# Recognizing a mixed polar and nonpolar surface on a DUF3788 protein

A surface that mixes small nonpolar patches with charged side chains poses a double problem: a binder must cover the hydrocarbon without stripping water from charges it cannot pair. The helices and loops of a DUF3788 family protein from a Saprospiraceae bacterium presented such a surface to a 113-residue nanobody. Every structure and every effect on binding described here came from a model's predictions, and none was measured.

Target sequence: MSEEPVISVFQDKDQMPDAQGLKIQLEDTYAYWNNIHDFVLDHYPKAVELWSFFSKKYGWGYRLKDKRRAIIYLTPYSGYFVVTMLFGPRALASVYASDIDPWIKKTLEEGKQYPEGKVLRIPVKDATWLDSIKKLIAIKLAF

Starting nanobody: QVQLQESGGGLVQAGGSLRLSCAASGNTFSKTIFGWYRQAPGKEREFVAAILSDGSTLYADSVKGRFTISRDNAKNTVYLQMNSLKPEDTAVYYCASIVKGYWGQGTQVTVSS

Co-folded model of the target and the binder:
């Protein structure tokens, strides 16, 4: 369970989420979603936005990507969302070498090692991790 | 589109200071995230510092408190002020933007004891 992908609040394959539905589900945290979304597009305008229905189990997820990889995944829940990022070896080394919040380093250290790197999942229920997420995006975009 | 040119490297004694500059060309400087990376002989390129468009910063633990990254949007220039230099800071220093493939040519910093 703890290593399962996140499960979206949007479960209807035939109804791709729109801005209204997202705002209703995220409530106060909708502002943080937009802040992160706008940060990525302002700094990487080549990024492509994509809603995908991953399965009946996982529902609709949101990505900002380029042709090579996903930069960031956003998974909506009721009243919050989860940011998911994959860090390849060079980006991961930069995260560990940096002065980013120790909780992030500990979470990555304790996480499962995949051949392509490590996955970080951060629930965004308030502004606590917003600045750290932006710094992580900056590290990831360098690679 | 961003093109990057570093300058300000050189030879300095341990304990000394240098200021690196990275001149950036392009029309989106104020919205761009910049970073400094370095590569010592026989080692992998490593993160040194980053500055986000809102001015917030991130540093490698090995340089925090000694190095300061800054930006001057009027001059389209990013700086790395390096104080209390140590021989282990010897490396080629690269400026980078967040746009894939945009790295400067590098500037050599050599710190002698």
């Amino acid at each position: 369970m703890s290593e399962e992908p996140v499960i979206s609040v949007f479960q209807d394959k035939d109804q791709m989420p729109d801005a209204q539905g997202l705002k209703i589900q995220l409530e106060d945290t909708y502002a943080y979603w937009n802040n992160i979304h706008d940060f990525v597009l302002d700094h990487y305008p080549k990024a492509v936005e994509l809603w995908s229905f991953f399965s009946k189990k996982y529902g609709w997820g949101y990505r900002l990507k380029d042709k090579r990889r996903a930069i960031i995944y956003l998974t909506p829940y009721s009243g919050y969302f989860v940011v998911t990022m994959l860090f390849g070896p060079r980006a991961l080394a930069s995260v560990y070498a940096s002065d980013i919040d120790p909780w992030i380093k500990k979470t990555l250290e304790e996480g499962k090692q995949y051949p392509e790197g490590k996955v970080l999942r951060i629930p965004v229920k308030d502004a606590t991790w917003l600045d750290s997420i932006k710094k992580l995006i900056a590290i990831k975009l360098a690679f | 589109q961003v093109q990057l040119q570093e300058s300000g490297g050189g030879l300095v004694q341990a304990g000394g200071s240098l200021r690196l500059s990275c001149a950036a060309s392009g029309n989106t400087f104020s919205k761009t995230i910049f970073g400094w990376y370095r590569q010592a002989p026989g080692k992998e390129r490593e993160f040194v510092a980053a500055i986000l468009s809102d001015g917030s910063t991130l540093y490698a633990d090995s340089v925090k408190g000694r190095f300061t990254i800054s930006r001057d949007n009027a001059k389209n220039t990013v700086y790395l002020q390096m104080n209390s230099l140590k021989p282990e800071d010897t490396a080629v220093y690269y400026c980078a933007s967040i746009v894939k493939g945009y790295w400067g040519q590098g500037t050599q910093v050599t710190v002698s004891s």

Residues are numbered sequentially along each chain, without an antibody numbering scheme, and all mutations belong to the binder. Each design was made from, and compared with, the best so far, called the working design.

## CDR1 and CDR2 against the helices

The first design, K31F/L58K/K100D, altered all three CDRs and scored far below the starting nanobody. Binder K31 had made a backbone hydrogen bond with target H43, L58 had nestled against target I100, K135 and I139, and K100 had lain near the like charge of target R68. The model could no longer place the nanobody reliably. A charge at the nonpolar site of L58 was a plausible cause, though it was not tested alone.

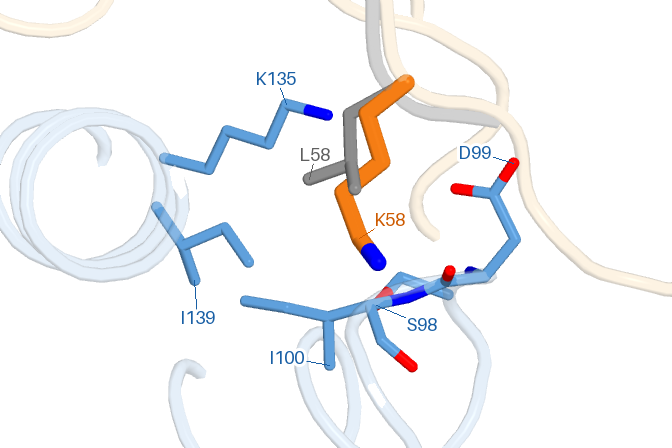
L58K is overlaid on the earlier pose, with the old side chain gray, the new one orange and target residues, including I100, K135 and I139, blue. Only one of the repeated predictions is pictured each time, with dashes for its possible hydrogen bonds; the text goes by what most predictions agree on, which may be fewer bonds.

L52W, in CDR2, made predicted affinity fall steeply. Leucine had fitted against target F39, K134 and K135, whereas tryptophan yielded no dependable binding mode. The rigid indole was probably too large for that space.

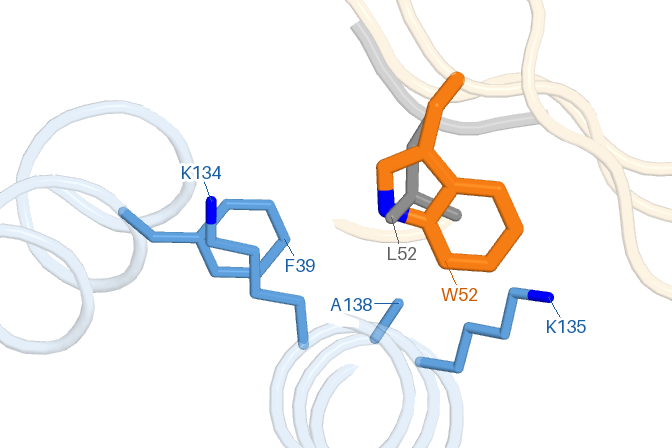
L52W is shown with target F39, K134, K135 and A138.

I33D/T57Y, spanning CDR1 and CDR2, greatly underperformed in silico. Binder I33 had covered target F39, H43 and A138, and T57 had formed a backbone hydrogen bond with target K135. The new complex was too uncertain to interpret; either burying a carboxylate or adding a bulky ring could have been responsible.

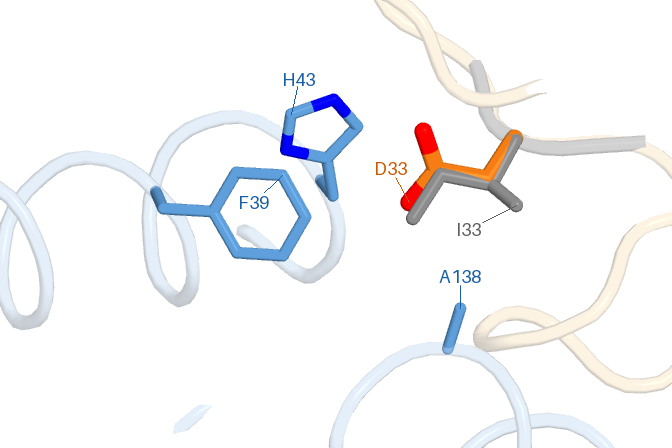
I33D is overlaid on the earlier pose beside target F39, H43 and A138.

S56L/I98V, in CDR2 and CDR3, outperformed the start in silico and became the working design. Serine had made no lasting contact, but L56 lay against target D131 and K134, and binder D54 gained a salt bridge to that lysine. The shorter V98 exchanged target H43 and L141 for A142, while binder K31 lost its hydrogen bond. Wider coverage by CDR2 may have supplied the gain, although the two mutations were not separated.

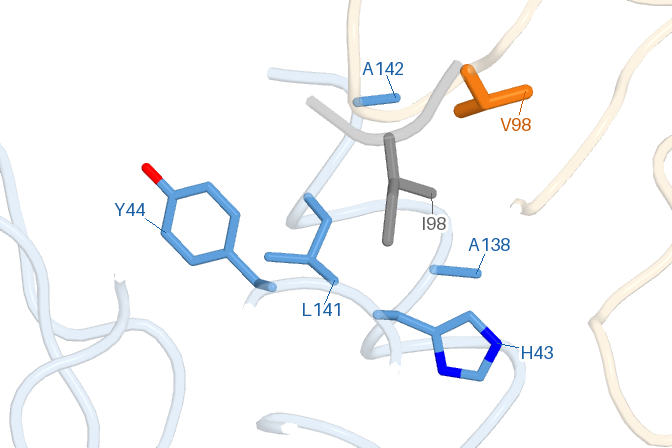
I98V is shown with target H43, L141 and A142.

T32D/I33T/V98L, in CDR1 and CDR3, was less likely to bind, by the model. Binder D32 only grazed target H43, and L98 kept the contact with target A142. T33 replaced packing on target H43 and A138 with a hydrogen bond to the histidine, which lost its bond to binder S53. The new polar contact apparently did not repay what was given up.

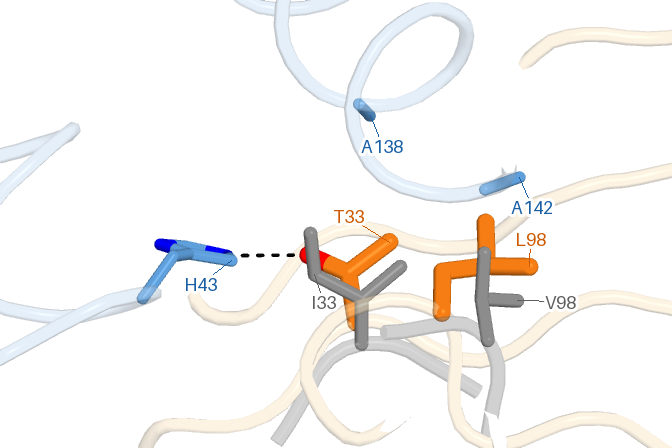
I33T and V98L appear with target H43, A138 and A142.

## The patch around target F39, K134 and K135

With L52M in CDR2, predicted affinity rose, and the mutation was carried forward. Leucine had touched target F39, K134 and A138; methionine touched F39 and K135. Binder L56 also reached target K135, and framework D61 settled against target A97 and S98, although binder T57 lost its backbone hydrogen bond. A flexible, unbranched side chain may have let the whole face seat more comfortably.

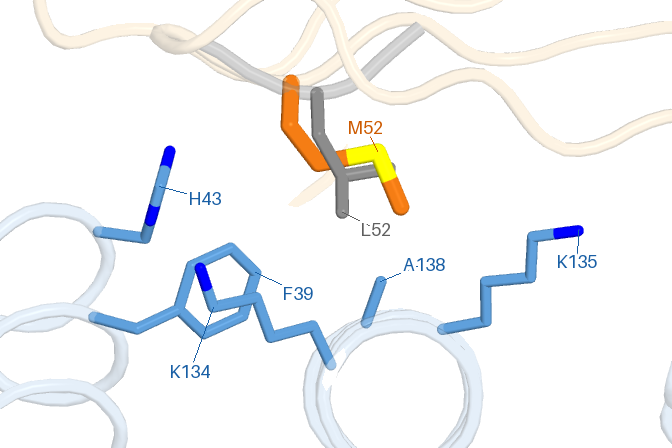
L52M is shown among target F39, K134, K135 and A138.

T28N/T32I/M52L, combining CDR1 mutations with a return to leucine, was inferior by the score. Neither CDR1 position held a steady contact before or after. L52 resumed its former contacts, binder L56 left target K135, and binder D61 stopped packing against target A97. This reversal suggested that losing methionine mattered most.

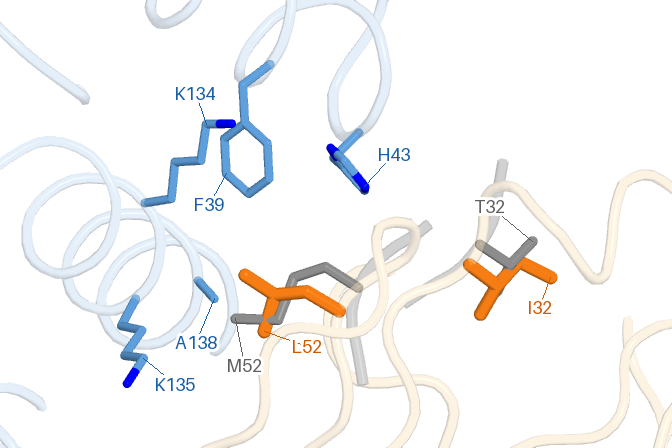
M52L and T32I appear with target F39, H43, K134 and A138.

The CDR2 mutation L56N scored far below the working design. Asparagine formed a hydrogen bond to target D131 but gave up leucine's packing across D131, K134 and K135, and binder M52 slipped off target F39. Lysine carries a hydrocarbon stem beneath its charge, and covering those stems seemed to be worth more than a hydrogen bond that water could also supply.

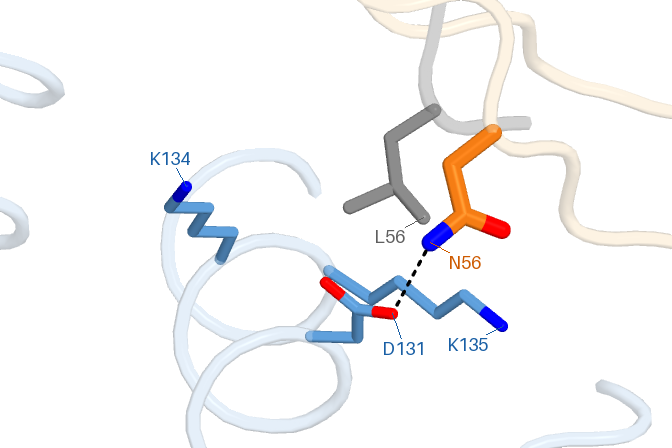
L56N is shown with target D131, K134 and K135.

## The far end of CDR2 and the CDR3 rim

T57D/V98W, in CDR2 and CDR3, scored about level with the working design and was not kept. Aspartate, like threonine, only brushed target K135. Tryptophan retained the contact with target A142 and added packing and a hydrogen bond to the backbone at A138, while binder K31 lost a salt bridge to target D42. There appeared to be room for a large ring here, without a net benefit in this pairing.

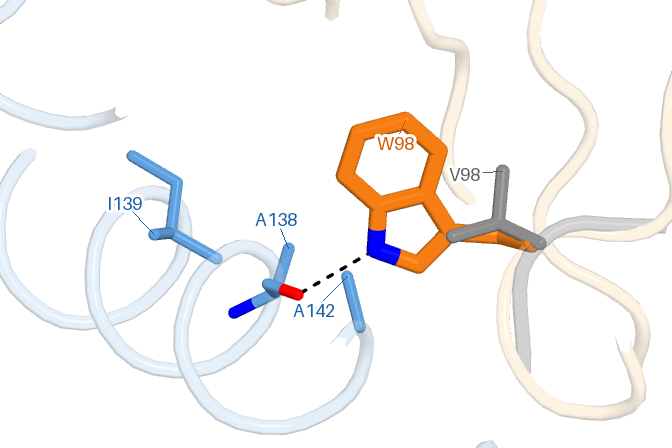
V98W is shown with target A138, I139 and A142.

L58N/V98W was much less likely to bind, by the model. Binder L58 had rested on target S98, I100, K135 and I139, and V98 on target A142, but the mutant found no convincing orientation. Since W98 had just been tolerated, suspicion fell on placing a polar amide at the largely nonpolar site of position 58.

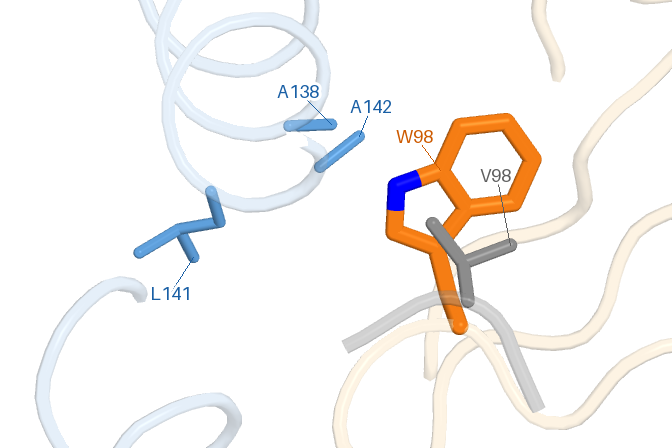
V98W is overlaid on the earlier pose near target A138, L141 and A142.

Predicted affinity fell sharply with M52A/T57Y/L58I, all in CDR2. Alanine still reached target F39 and also met H43, tyrosine scarcely touched target K135, and isoleucine lost target I100. Binder D61 no longer packed against target A97 and S98. Too little volume at 52 or too much at 57 could have disturbed the fit.

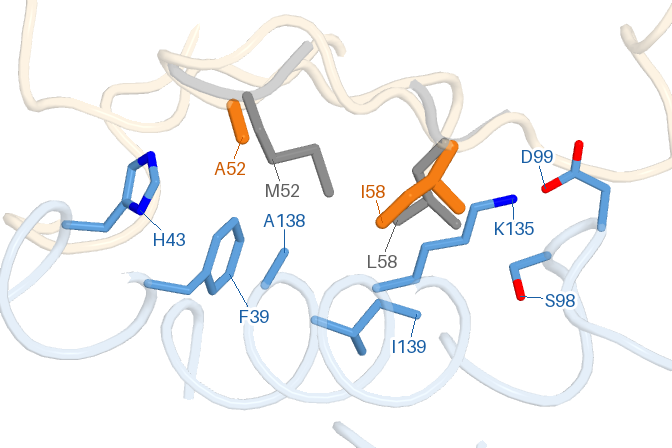
L58I and M52A appear with target F39, H43, S98, K135 and I139.

T32I/L58I/K100E, with a mutation in each CDR, was superior by the score and became the working design. Binder I32 lightly touched target H43, I58 kept only target K135, and E100, like the lysine before it, had no steady partner. Binder M52 gained target A138, and T57 recovered its backbone hydrogen bond with target K135. Glutamate might have eased the repulsion from target R68 seen at the start, but the contacts did not clearly explain the improvement.

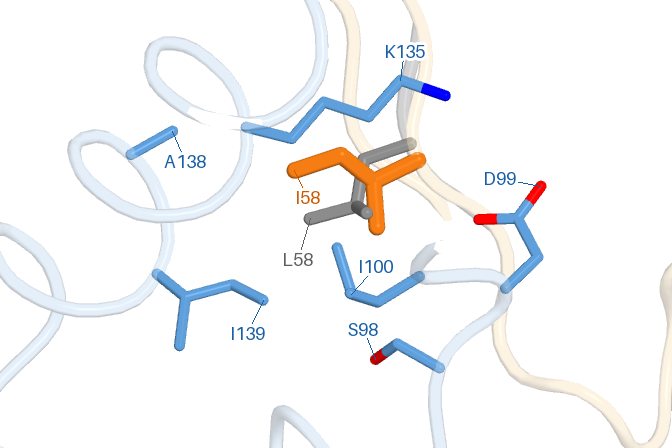
L58I is shown with target S98, I100, K135 and I139.

## Polar contacts at target H43 and the D99 loop

S53P/I58L/Y59G, within CDR2, underperformed by a wide margin in silico. Proline stayed against target H43 but lacked serine's hydrogen bond, and L58 regained its broader contacts. Glycine preserved the backbone bonds to target D99 without tyrosine's packing, and binder D61 lost its packing on target A97 and S98. Proline restricts a backbone and glycine loosens it, so either could have unsettled CDR2.

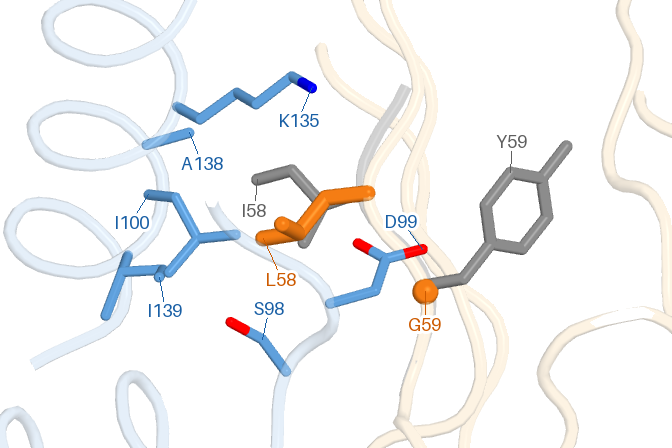
I58L and Y59G appear with target S98, D99, I100 and I139.

T57W alone, also in CDR2, was far inferior by the score. The backbone hydrogen bond with target K135 survived, but the indole added no contact. Packing was lost between binder Y59 and target D99, and between binder D61 and target A97 and S98. Bulk at 57 probably disturbed the way the following stretch lay along the target loop.

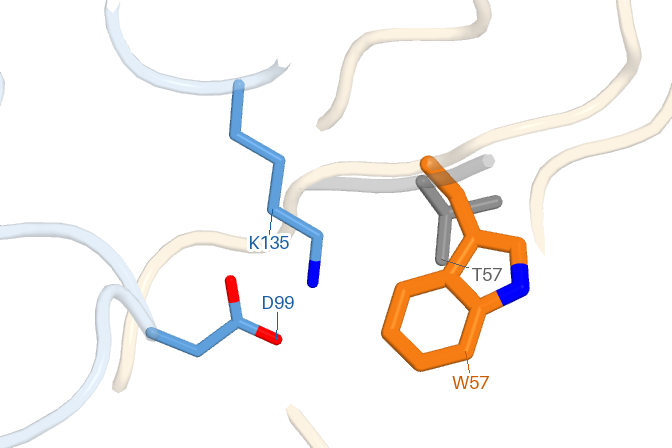
T57W is shown with target D99 and K135.

K31F/I32V/S53R, in CDR1 and CDR2, brought a large fall in predicted affinity. Binder positions 31 and 32 lost their faint contacts around target D42 and H43. Arginine traded serine's hold on target H43 for a salt bridge to D42, while binder T57 lost its backbone hydrogen bond. The new ion pair evidently did not offset the combined changes.

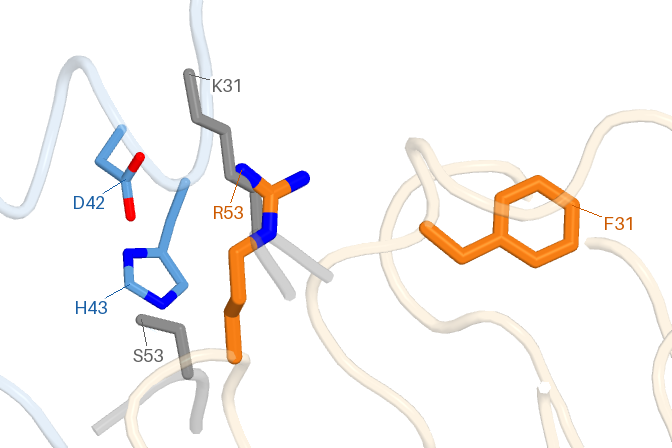
S53R and K31F appear with target D42 and H43.

M52I/S53G/Y59R, in CDR2, left predicted affinity about unchanged, so the working design stood. Isoleucine covered target F39, H43 and A138, while glycine gave up the hydrogen bond to H43. Arginine kept the backbone bonds to target D99 and formed a salt bridge with it, but binder framework K64 lost its own bridge to that aspartate. Gains and losses may simply have cancelled.

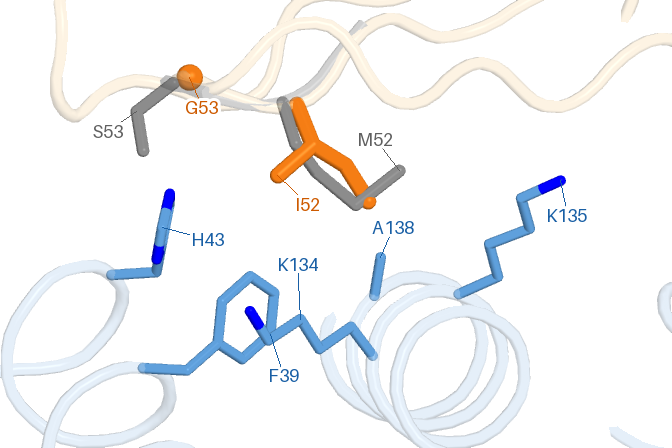
M52I and S53G appear with target F39, H43 and A138.

## The assembled interface

The best design carried T32I/L52M/S56L/L58I/I98V/K100E. It scored far above the starting nanobody, and its interface was predicted with confidence.

Final nanobody: QVQLQESGGGLVQAGGSLRLSCAASGNTFSKIIFGWYRQAPGKEREFVAAIMSDGLTIYADSVKGRFTISRDNAKNTVYLQMNSLKPEDTAVYYCASVVEGYWGQGTQVTVSS

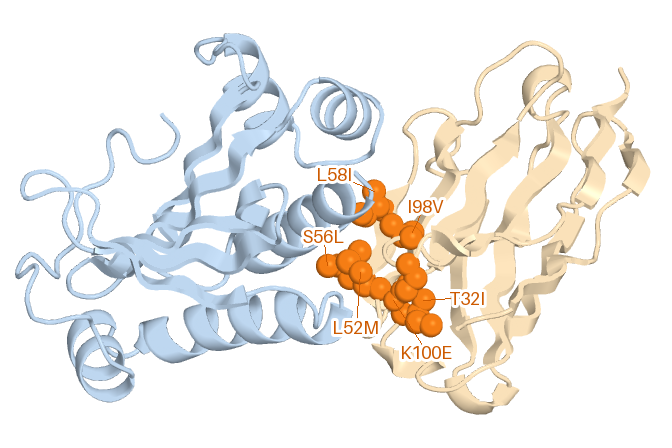
The whole final complex is shown with the target pale blue, the binder pale orange and the side chains that differ from the start as orange spheres.

Against the target's helices, the predictions favored medium-sized nonpolar side chains. The clearest cases were methionine at binder position 52, over target F39 and A138, and leucine at 56, across target D131, K134 and K135. Combined mutations suggested keeping isoleucine at 33 and isoleucine or leucine at 58. In CDR3, V98 and V99 covered target A142, L141 and Y44, with some latitude in size at 98.

The favored designs also kept polar anchors. Binder Y59 and D61 paired backbone to backbone with target D99 and A97, and binder D54, D61 and K64 formed salt bridges to target K134, K105 and D99, respectively. Binder position 53, beside target H43, fared best in designs with serine or glycine.

The predictions disfavored tryptophan at binder positions 52 and 57, asparagine at 56 and, less certainly, polar residues at 33 and 58. They favored preserving nonpolar cover and a close fit along the target's D99 loop over trading either for a new hydrogen bond or salt bridge.